# Varying an antibody Fv against the Clp protease adaptor ClpS

The target is the ATP-dependent Clp protease adaptor ClpS from a Rhodothermales bacterium: MRMEEQIAVAVEVDEAPEEGVALGAPWFVILFNDEIHSFDEVVLQVMKATGCSMRRAASLTLKAHNSGQAGVYSGDIGECVRVQAVLSEIALRTELRG

The starting Fv, numbered sequentially along each chain: VH: QVQLKQSDAELVKPGASVKISCKASGYTYDRYAIHWVKQKPEQGLDWIGYIVMDDGKTKYNEKFKDKVTLTADKSSSTASMHLNSLTSEDSAVYFCKRQTGPYYYWGQGTTLTVSS VL: DILMTQSHKFMSTSVGDRVSITCKASQDIFVVLAWYQQKPGRSPKVLIYSASLRHTGVPDRFTGSGSGTDFTLTISNVQSEDLTDYFCQQDFSFPRTFGVGTKLELK

A model of the two together, with the target as the first chain:
């Protein structure tokens, strides 16, 4: 519980092999602590946005509460934008980190 | 630990306005909502609305939208509920509450009596 | 608005008994329901959140169950201090709504 999900700078993967670009780290969706919504409201929205289990959504929501933030999703930028949009449907505070 | 302390009981005349306050302490996080609940004698609780302490954003139950105005003073961590044009139907105990993750905190209640 | 119905306004019991208090939501609220205890002149005290999770400091004789629309608060080995009011609240949607309560009385 003390270990936070690693927040890494995500770089869009360049498919061109000779460019010497390192295989890109994924993008991350960061969820910030929310004291406006109930615990269950946030858990349900995280499940909707990410497709994760209720157990994982609850763990991530508790981590956001205890640590101020939690990385709730990683993937390509298009998927992260989609996830952020779903979280924003109920005005949860989020950030994309590449 | 989080504590919510409400202002003292009020006895007011019909047609007046009143302000009920709720001071939060024991928690350093700034972006939180204070919810308000009305409890009439013989029970029955009604959710009135909330205000976000950080930016003053509000959400109201439509049945209270014309009766209640919620305000927040971030510097004193005090939320206030203003009730206008008081009638006997406004006589109730009013609670502020705050939910922090899975934790629930309620103020002690403020009794409002509207009497001619 | 989601209507929360507690079908029994009063229930009679004895110290040491097991009693169940019910709450029905007018639409599916998953598990987004809390149970409160309230003594006369006092503020509500949360007992159960997320339908079945005990709040810190709540004795294990209080258990919550149910999901969807039908929820139950069960008190095993009723104590004299348990003879008071209980109500449910949904946090699934706005406006938040409450059951009107069930008063637990000495038989």
């Amino acid at each position: 519980m003390r270990m936070e999900e690693q927040i890494a700078v995500a770089v869009e993967v360049d498919e061109a092999p000779e460019e010497g670009v390192a295989l890109g780290a994924p993008w991350f969706v960061i969820l910030f602590n929310d004291e406006i919504h109930s615990f269950d409201e946030v858990v349900l929205q995280v499940m909707k946005a990410t497709g994760c289990s209720m157990r994982r959504a609850a763990s991530l929501t508790l981590k956001a509460h205890n640590s101020g933030q939690a990385g709730v999703y990683s993937g390509d930028i298009g998927e992260c934008v989609r996830v952020q949009a779903v979280l924003s449907e109920i005005a949860l505070r989020t950030e994309l980190r590449g | 630990q989080v504590q919510l302390k409400q202002s003292d009981a009020e006895l007011v005349k019909p047609g007046a306005s009143v302000k009920i306050s709720c001071k939060a302490s024991g928690y350093t996080y700034d972006r939180y909502a204070i919810h308000w609940v009305k409890q009439k004698p013989e029970q029955g609780l009604d959710w009135i609305g909330y205000i976000v302490m950080d930016d003053g954003k509000t959400k109201y139950n439509e049945k209270f939208k014309d009766k209640v105005t919620l305000t927040a003073d971030k510097s004193s961590s005090t939320a206030s509920m203003h009730l206008n044009s008081l009638t006997s139907e406004d006589s109730a105990v009013y609670f502020c509450k705050r939910q922090t993750g899975p934790y629930y905190y309620w103020g002690q209640g403020t009794t409002l009596t509207v009497s001619s | 608005d989601i209507l929360m119905t507690q079908s029994h306004k009063f229930m009679s019991t004895s110290v040491g008994d097991r009693v169940s208090i019910t709450c029905k939501a007018s639409q599916d609220i998953f598990v987004v329901l809390a149970w409160y205890q309230q003594k006369p002149g006092r503020s509500p005290k949360v007992l159960i959140y997320s339908a079945s999770l005990r709040h810190t400091g709540v004795p294990d004789r209080f258990t919550g169950s149910g999901s969807g629309t039908d929820f139950t608060l069960t008190i095993s080995n009723v104590q004299s201090e348990d003879l008071t009011d209980y109500f449910c609240q949904q946090d699934f949607s706005f406006p938040r709504t409450f059951g009107v309560g069930t008063k637990l009385e000495l038989k």

Every structure and effect described here is a prediction, and none rests on a binding measurement.

## Around target Ser38, Phe39 and Asp40

The first variant puts aspartate in place of heavy Gln99, which lies against target Ser38 from CDR-H3, and serine in place of light Thr56, which has no lasting contact from CDR-L2. Predicted binding is stronger, and this variant becomes the baseline, the best design so far. Asp99 still meets Ser38 and Ser56 remains free, but heavy Tyr104 now reaches target Phe39 and light Leu53 reaches target Met54. The gain may come from neighbouring residues settling, though neither swap can be credited alone.

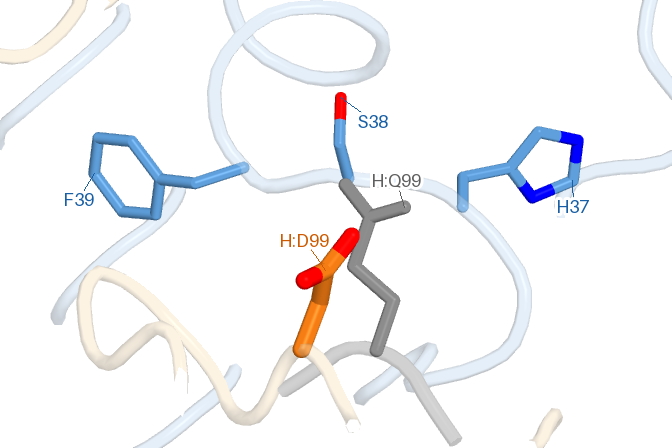
Aspartate in place of heavy Gln99 near target His37, Ser38 and Phe39, with the old side chain gray, the new one orange and target residues blue. Only one of the repeated predictions is pictured each time, with dashes for its possible hydrogen bonds; the discussion ignores those that don't recur across predictions.

Next come two swaps in CDR-L2: threonine in place of light Ser50, which hydrogen-bonds to target Asp40, and glycine in place of light Leu53, which rests on target Met54. The variant is predicted to bind worse. It finds no reliable placement, so its contacts cannot be read. Threonine's extra methyl might crowd the Asp40 bonds, or glycine might cost a hydrophobic contact and loosen the loop.

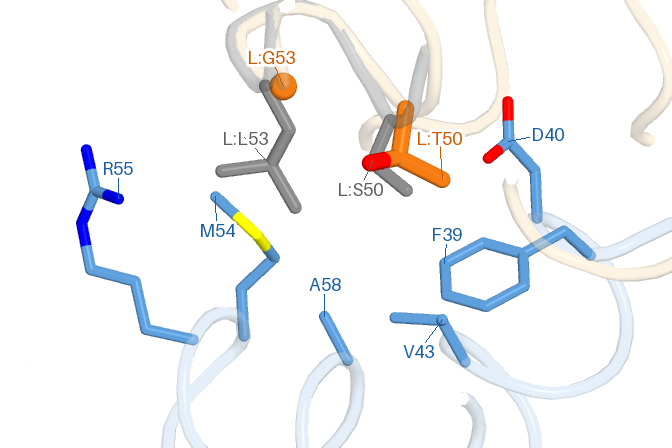
Threonine in place of light Ser50 and glycine in place of light Leu53, overlaid on the earlier pose near target Phe39, Asp40 and Met54.

Light Tyr49 is a framework residue that leans on target Phe39. With phenylalanine in its place, predicted affinity is about the same, and the baseline stays. The ring keeps Phe39 and adds target Met3, while elsewhere light Asp91 loses a hydrogen bond to target Ser38. The tyrosine hydroxyl appears dispensable here.

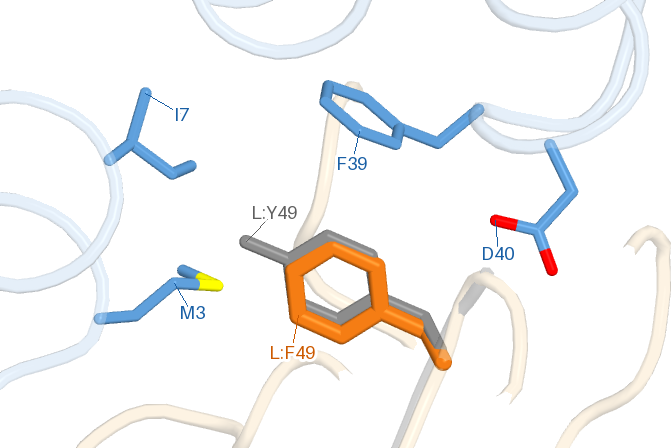
Phenylalanine in place of light Tyr49, with target Met3, Ile7, Phe39 and Asp40.

Another variant has tyrosine in place of light Ser50, the partner of target Asp40, and tryptophan in place of light Phe92, which touches target Leu44 from CDR-L3. Predicted binding is essentially unchanged, and neither swap is kept. The Fv, however, docks differently. Tyr50 lies against target Leu62 and Asn66 and hydrogen-bonds to His65, while Trp92 meets target Phe39, Asp40 and Val43, pairing backbone to backbone with the first two. The larger rings seem to trade one arrangement for another of similar merit.

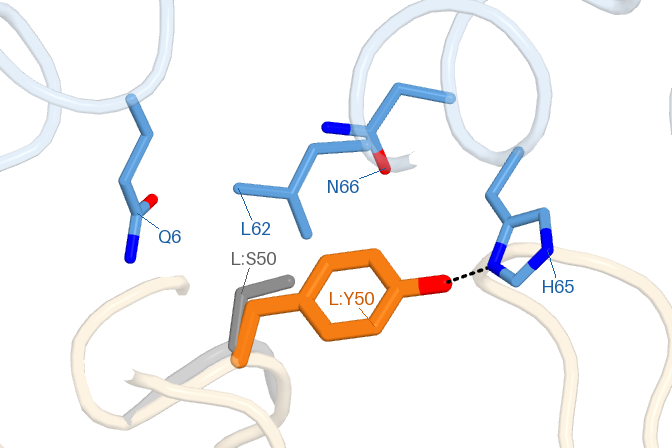
Tyrosine in place of light Ser50 near target Leu62, His65 and Asn66, with the old binder overlaid on the new pose.

## CDR-L1 and target Leu44

Light Phe30 and Val32 both touch target Leu44, and Val32 also touches target Asp40. With tyrosine in place of Phe30 and isoleucine in place of Val32, the Fv underperforms in silico. No dependable pose emerges. Both swaps add bulk, so crowding near Leu44 is plausible, but there are no contacts to confirm it.

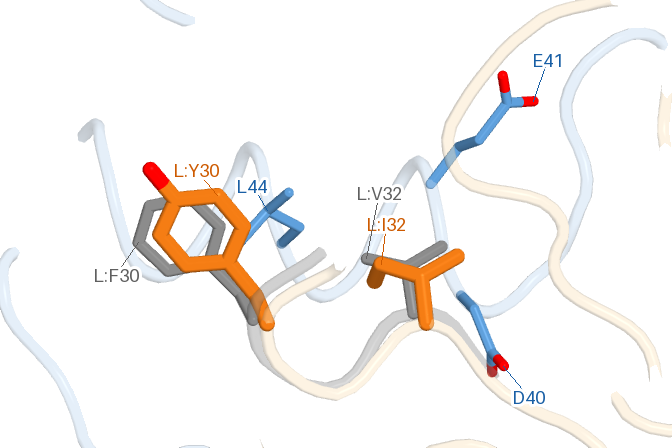
Tyrosine in place of light Phe30 and isoleucine in place of light Val32, with target Asp40, Glu41 and Leu44.

## The target's N-terminus and the loop around Glu35

Serine now goes in place of heavy Thr100, which sits against target Glu35 and His65, and tyrosine in place of light Arg54, which has no persistent contact. The pair is predicted to stabilize the complex and joins the baseline. Ser100 hydrogen-bonds to Glu35. Tyr54 lies along target Met1 and Arg2, hydrogen-bonds to the Met1 backbone and pairs its own backbone with that of target Met3. Heavy Tyr104 also gains hydrogen bonds to the backbone of target Phe39 and Asp40. A neutral ring probably suits the neighbourhood of Arg2 better than another positive charge, although Ser100 may share the credit.

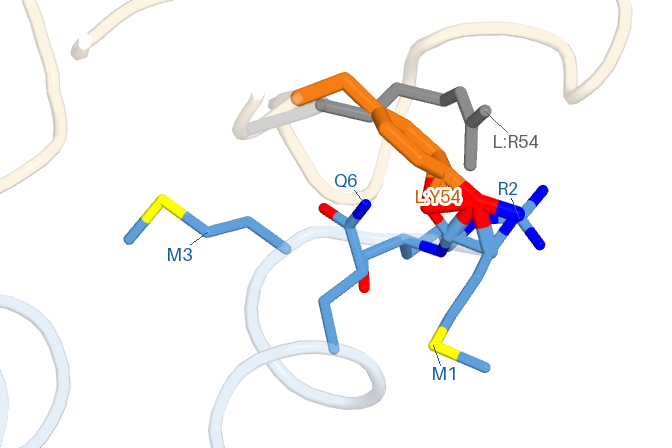
Tyrosine in place of light Arg54, with target Met1, Arg2, Met3 and Gln6.

The following variant restores arginine in place of light Tyr54, the residue along the target's N-terminus, and again puts tyrosine in place of light Phe30, beside target Leu44. Predicted affinity is lower. Tyr30 still touches Leu44, but Arg54 holds nothing steadily, and heavy Tyr104 loses both of those backbone bonds. This supports a role for Tyr54, with the caution that both variants carrying Tyr30 fare worse.

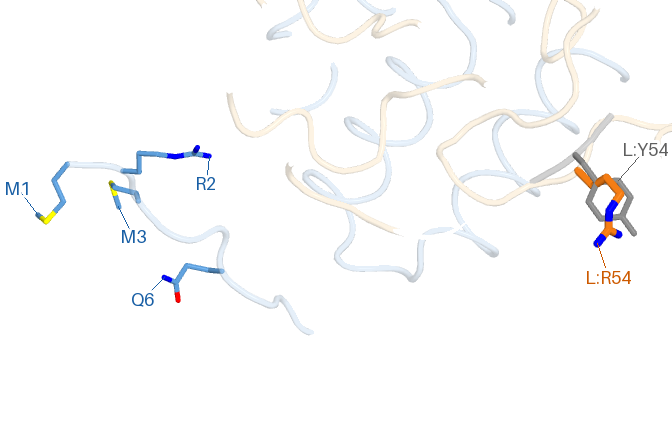
Arginine in place of light Tyr54, with target Met1, Arg2, Met3 and Gln6.

Heavy Arg31 in CDR-H1 rests against target Ile36, and light Leu33 only grazes target Asp40. Histidine in place of Arg31, together with methionine in place of Leu33, gives weaker predicted binding. His31 keeps Ile36 and adds target Arg93, and Met33 stays marginal, so the local contacts do not explain the result. The cost may be indirect, since heavy Tyr104 loses its bonds to the target backbone and light Tyr54 loses its bond to Met1.

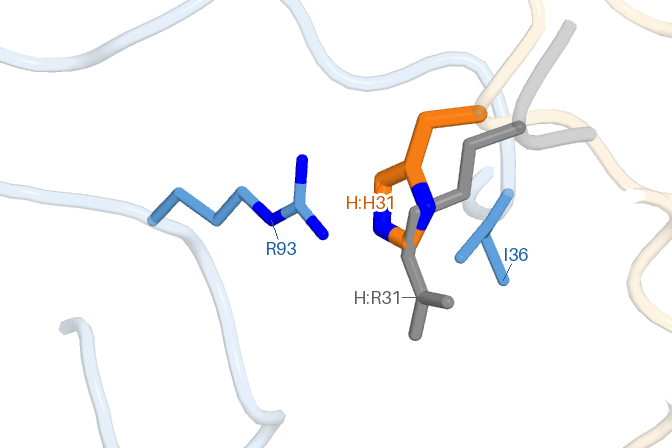
Histidine in place of heavy Arg31, with target Ile36 and Arg93.

Heavy Tyr29 hydrogen-bonds to the backbone of target Asn33 and lies against Glu35, while light Ser52 just brushes target Gln6 and Met54. A variant with asparagine in place of Tyr29 and leucine in place of Ser52 is predicted to destabilize the complex. Leu52 makes fuller contact with Met54, but Asn29 hardly reaches Asn33 or Glu35, and light Tyr54 slips off target Met1. Asparagine is probably too short to do the tyrosine's job.

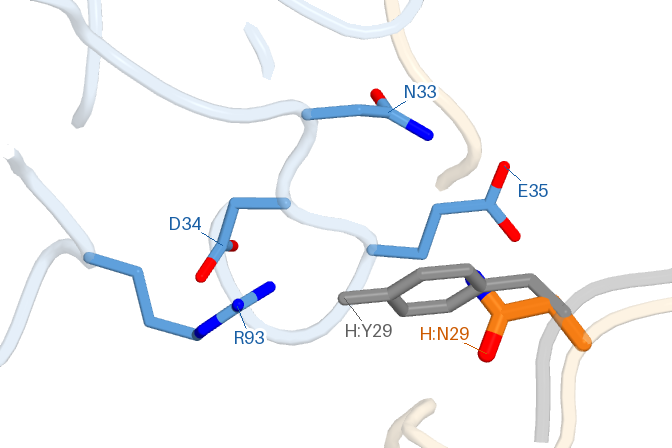
Asparagine in place of heavy Tyr29, with target Asn33, Asp34, Glu35 and Arg93.

Tryptophan in place of light His55 changes a CDR-L2 residue with no regular partner on the target. This variant outperforms the baseline in silico and replaces it. Trp55 nestles among target Met3, Glu4, Ile7 and Leu62, although light Tyr54 gives up its hydrogen bond to Met1. The broad indole ring likely covers a mostly hydrophobic patch that histidine is too small and polar to use.

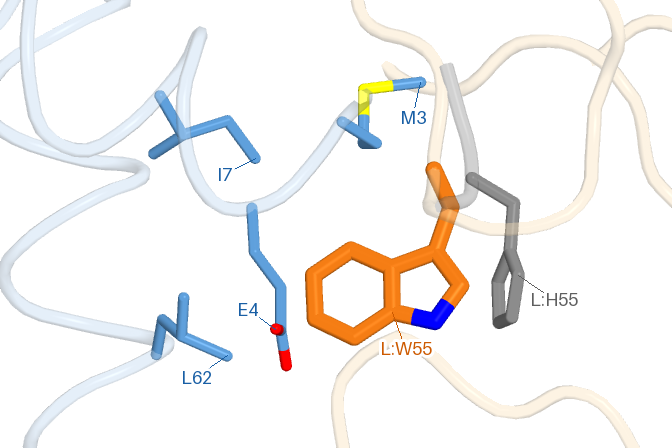
Tryptophan in place of light His55, with target Met3, Glu4, Ile7 and Leu62.

Next, arginine goes in place of heavy Tyr29, the partner of target Asn33 and Glu35, and threonine in place of heavy Tyr103, which skims target His65. Predicted binding is weaker. Arg29 forms a salt bridge with Glu35 and a hydrogen bond to the His65 backbone, but the Asn33 bond is gone, heavy Tyr27 loses its bond to Glu35, and Thr103 has no stable contact. A new salt bridge need not help if it displaces existing bonds. Both replacements of Tyr29 suggest that its ring and hydroxyl fit this loop, though each comes with a second swap.

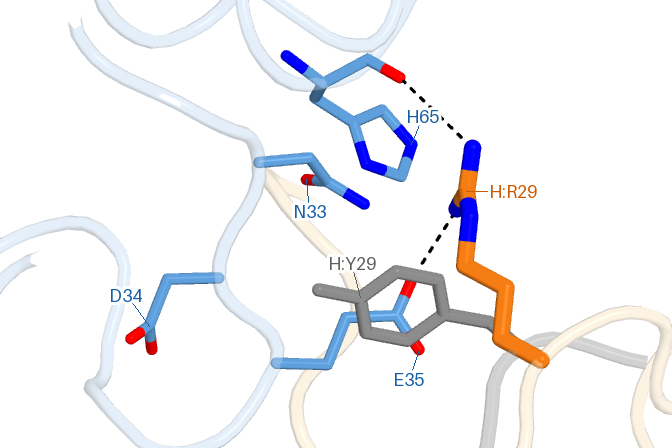
Arginine in place of heavy Tyr29, with target Asn33, Asp34, Glu35 and His65.

## Target Ser38 to Met47

Heavy Tyr104 in CDR-H3 lies against target Ser38 and Phe39 and hydrogen-bonds to the Phe39 backbone. With asparagine in its place, predicted affinity is far lower. Asn104 makes no sustained contact, and light Trp55 loses target Glu4 and Ile7. Tyrosine apparently supplies both the reach to bond with the backbone and a ring to set against Phe39, and it may help position the light chain too.

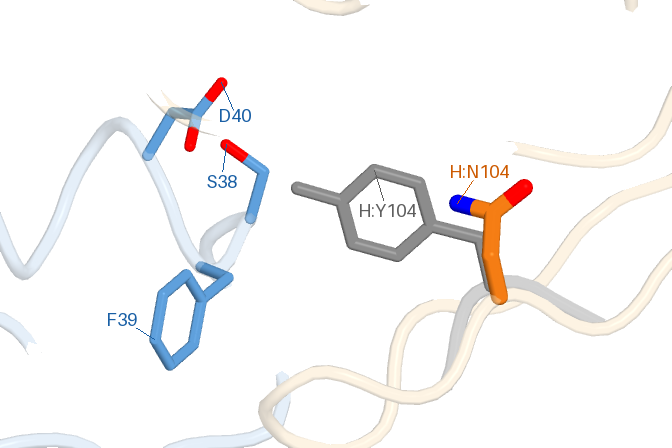
Asparagine in place of heavy Tyr104, with target Ser38, Phe39 and Asp40.

In CDR-L3, light Phe94 makes only glancing contact with target Glu41. With arginine in its place, the Fv is predicted to bind better, and the swap enters the baseline. Arg94 forms a salt bridge with Glu41, and heavy His35 and Tyr50 gain contacts with target Ile36, while light Phe30 leaves target Leu44. A positive side chain suits this acidic spot and probably offsets light Asp91, which now sits close to Glu41.

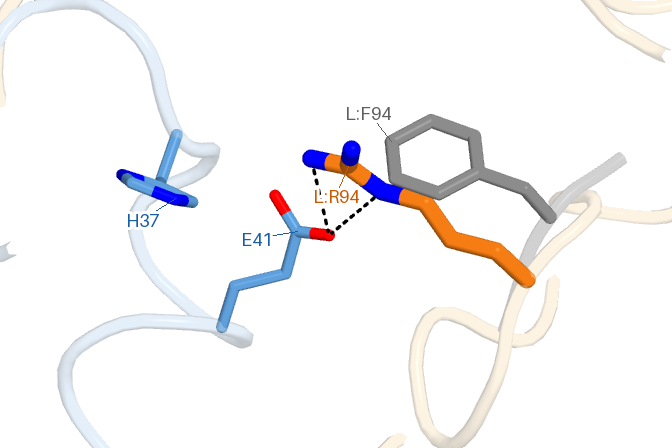
Arginine in place of light Phe94, with target His37 and Glu41.

Light Phe30 now rests on target Met47, and heavy Tyr105 has no consistent contact. Aspartate in place of Phe30, with phenylalanine in place of Tyr105, leaves predicted affinity about level, so the baseline stands. Asp30 scarcely meets Met47, and Phe105 stays out of the interface. The ring at light position 30 seems to contribute little in this baseline.

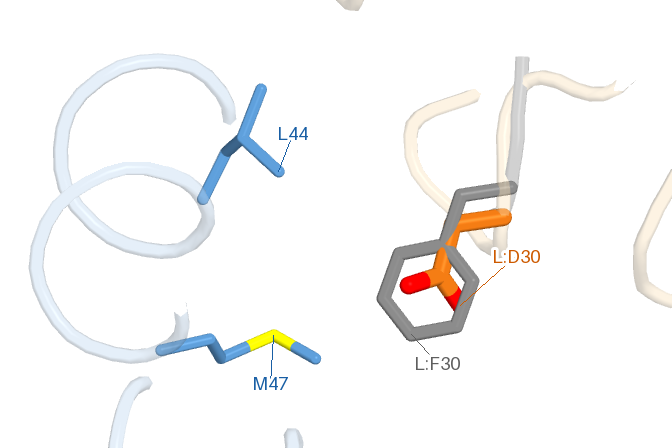
Aspartate in place of light Phe30, with target Leu44 and Met47.

Arginine in place of light Ser50 alters a residue that hydrogen-bonds to target Asp40 and touches target Met54. The variant is predicted to bind much worse. The Fv shifts to another pose, where Arg50 hydrogen-bonds to target His65 instead of pairing with Asp40. Despite the complementary charge, there is probably no room for it. None of the larger residues tried here is seen to keep the original pose, even though the tyrosine variant finds a comparable alternative.

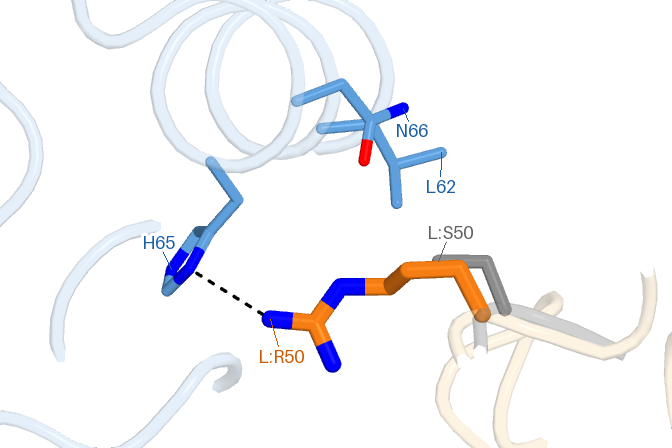
Arginine in place of light Ser50 near target Leu62, His65 and Asn66, with the old binder overlaid on the new pose.

## What the predictions favor for ClpS

The best design carries heavy Asp99 and Ser100 with light Tyr54, Trp55, Ser56 and Arg94. Its predicted binding is far stronger than that of the starting Fv, and its interface is modelled with confidence.

Its sequence is: VH: QVQLKQSDAELVKPGASVKISCKASGYTYDRYAIHWVKQKPEQGLDWIGYIVMDDGKTKYNEKFKDKVTLTADKSSSTASMHLNSLTSEDSAVYFCKRDSGPYYYWGQGTTLTVSS VL: DILMTQSHKFMSTSVGDRVSITCKASQDIFVVLAWYQQKPGRSPKVLIYSASLYWSGVPDRFTGSGSGTDFTLTISNVQSEDLTDYFCQQDFSRPRTFGVGTKLELK

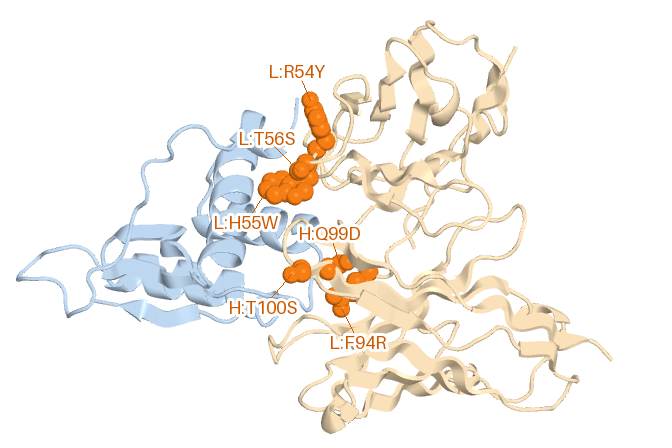
The whole final complex, with the target pale blue, the binder pale orange and the side chains that differ from the start as orange spheres.

The predictions favor a binder that surrounds the target's stretch from Asn33 to Glu41. Target Glu35 takes hydrogen bonds from heavy Tyr27, Ser100 and the Ala33 backbone, plus a salt bridge from heavy Arg98, while heavy Tyr29 bonds to the Asn33 backbone. Target Ile36 is covered by heavy Arg31, Ala33, Tyr50 and Val52. Target Phe39 suits aromatic neighbours, above all tyrosine at heavy 104, with either tyrosine or phenylalanine at light 49. Target Asp40 suits a small hydrogen-bonding serine at light 50, and Glu41 suits positive charge, supplied by light Arg94 and Arg96.

At the target's N-terminus, the models favor large aromatics: light Tyr54 along Met1 to Met3, and light Trp55 between Met3 and Leu62. They argue most clearly against asparagine at heavy 104 and arginine at light 50, and more tentatively against replacing heavy Tyr29, returning arginine to light 54 or enlarging light 30 and 32. The clearest predicted gains come from giving a nearly idle position a side chain that matches the target surface beside it, while leaving the central hydrogen bonds in place.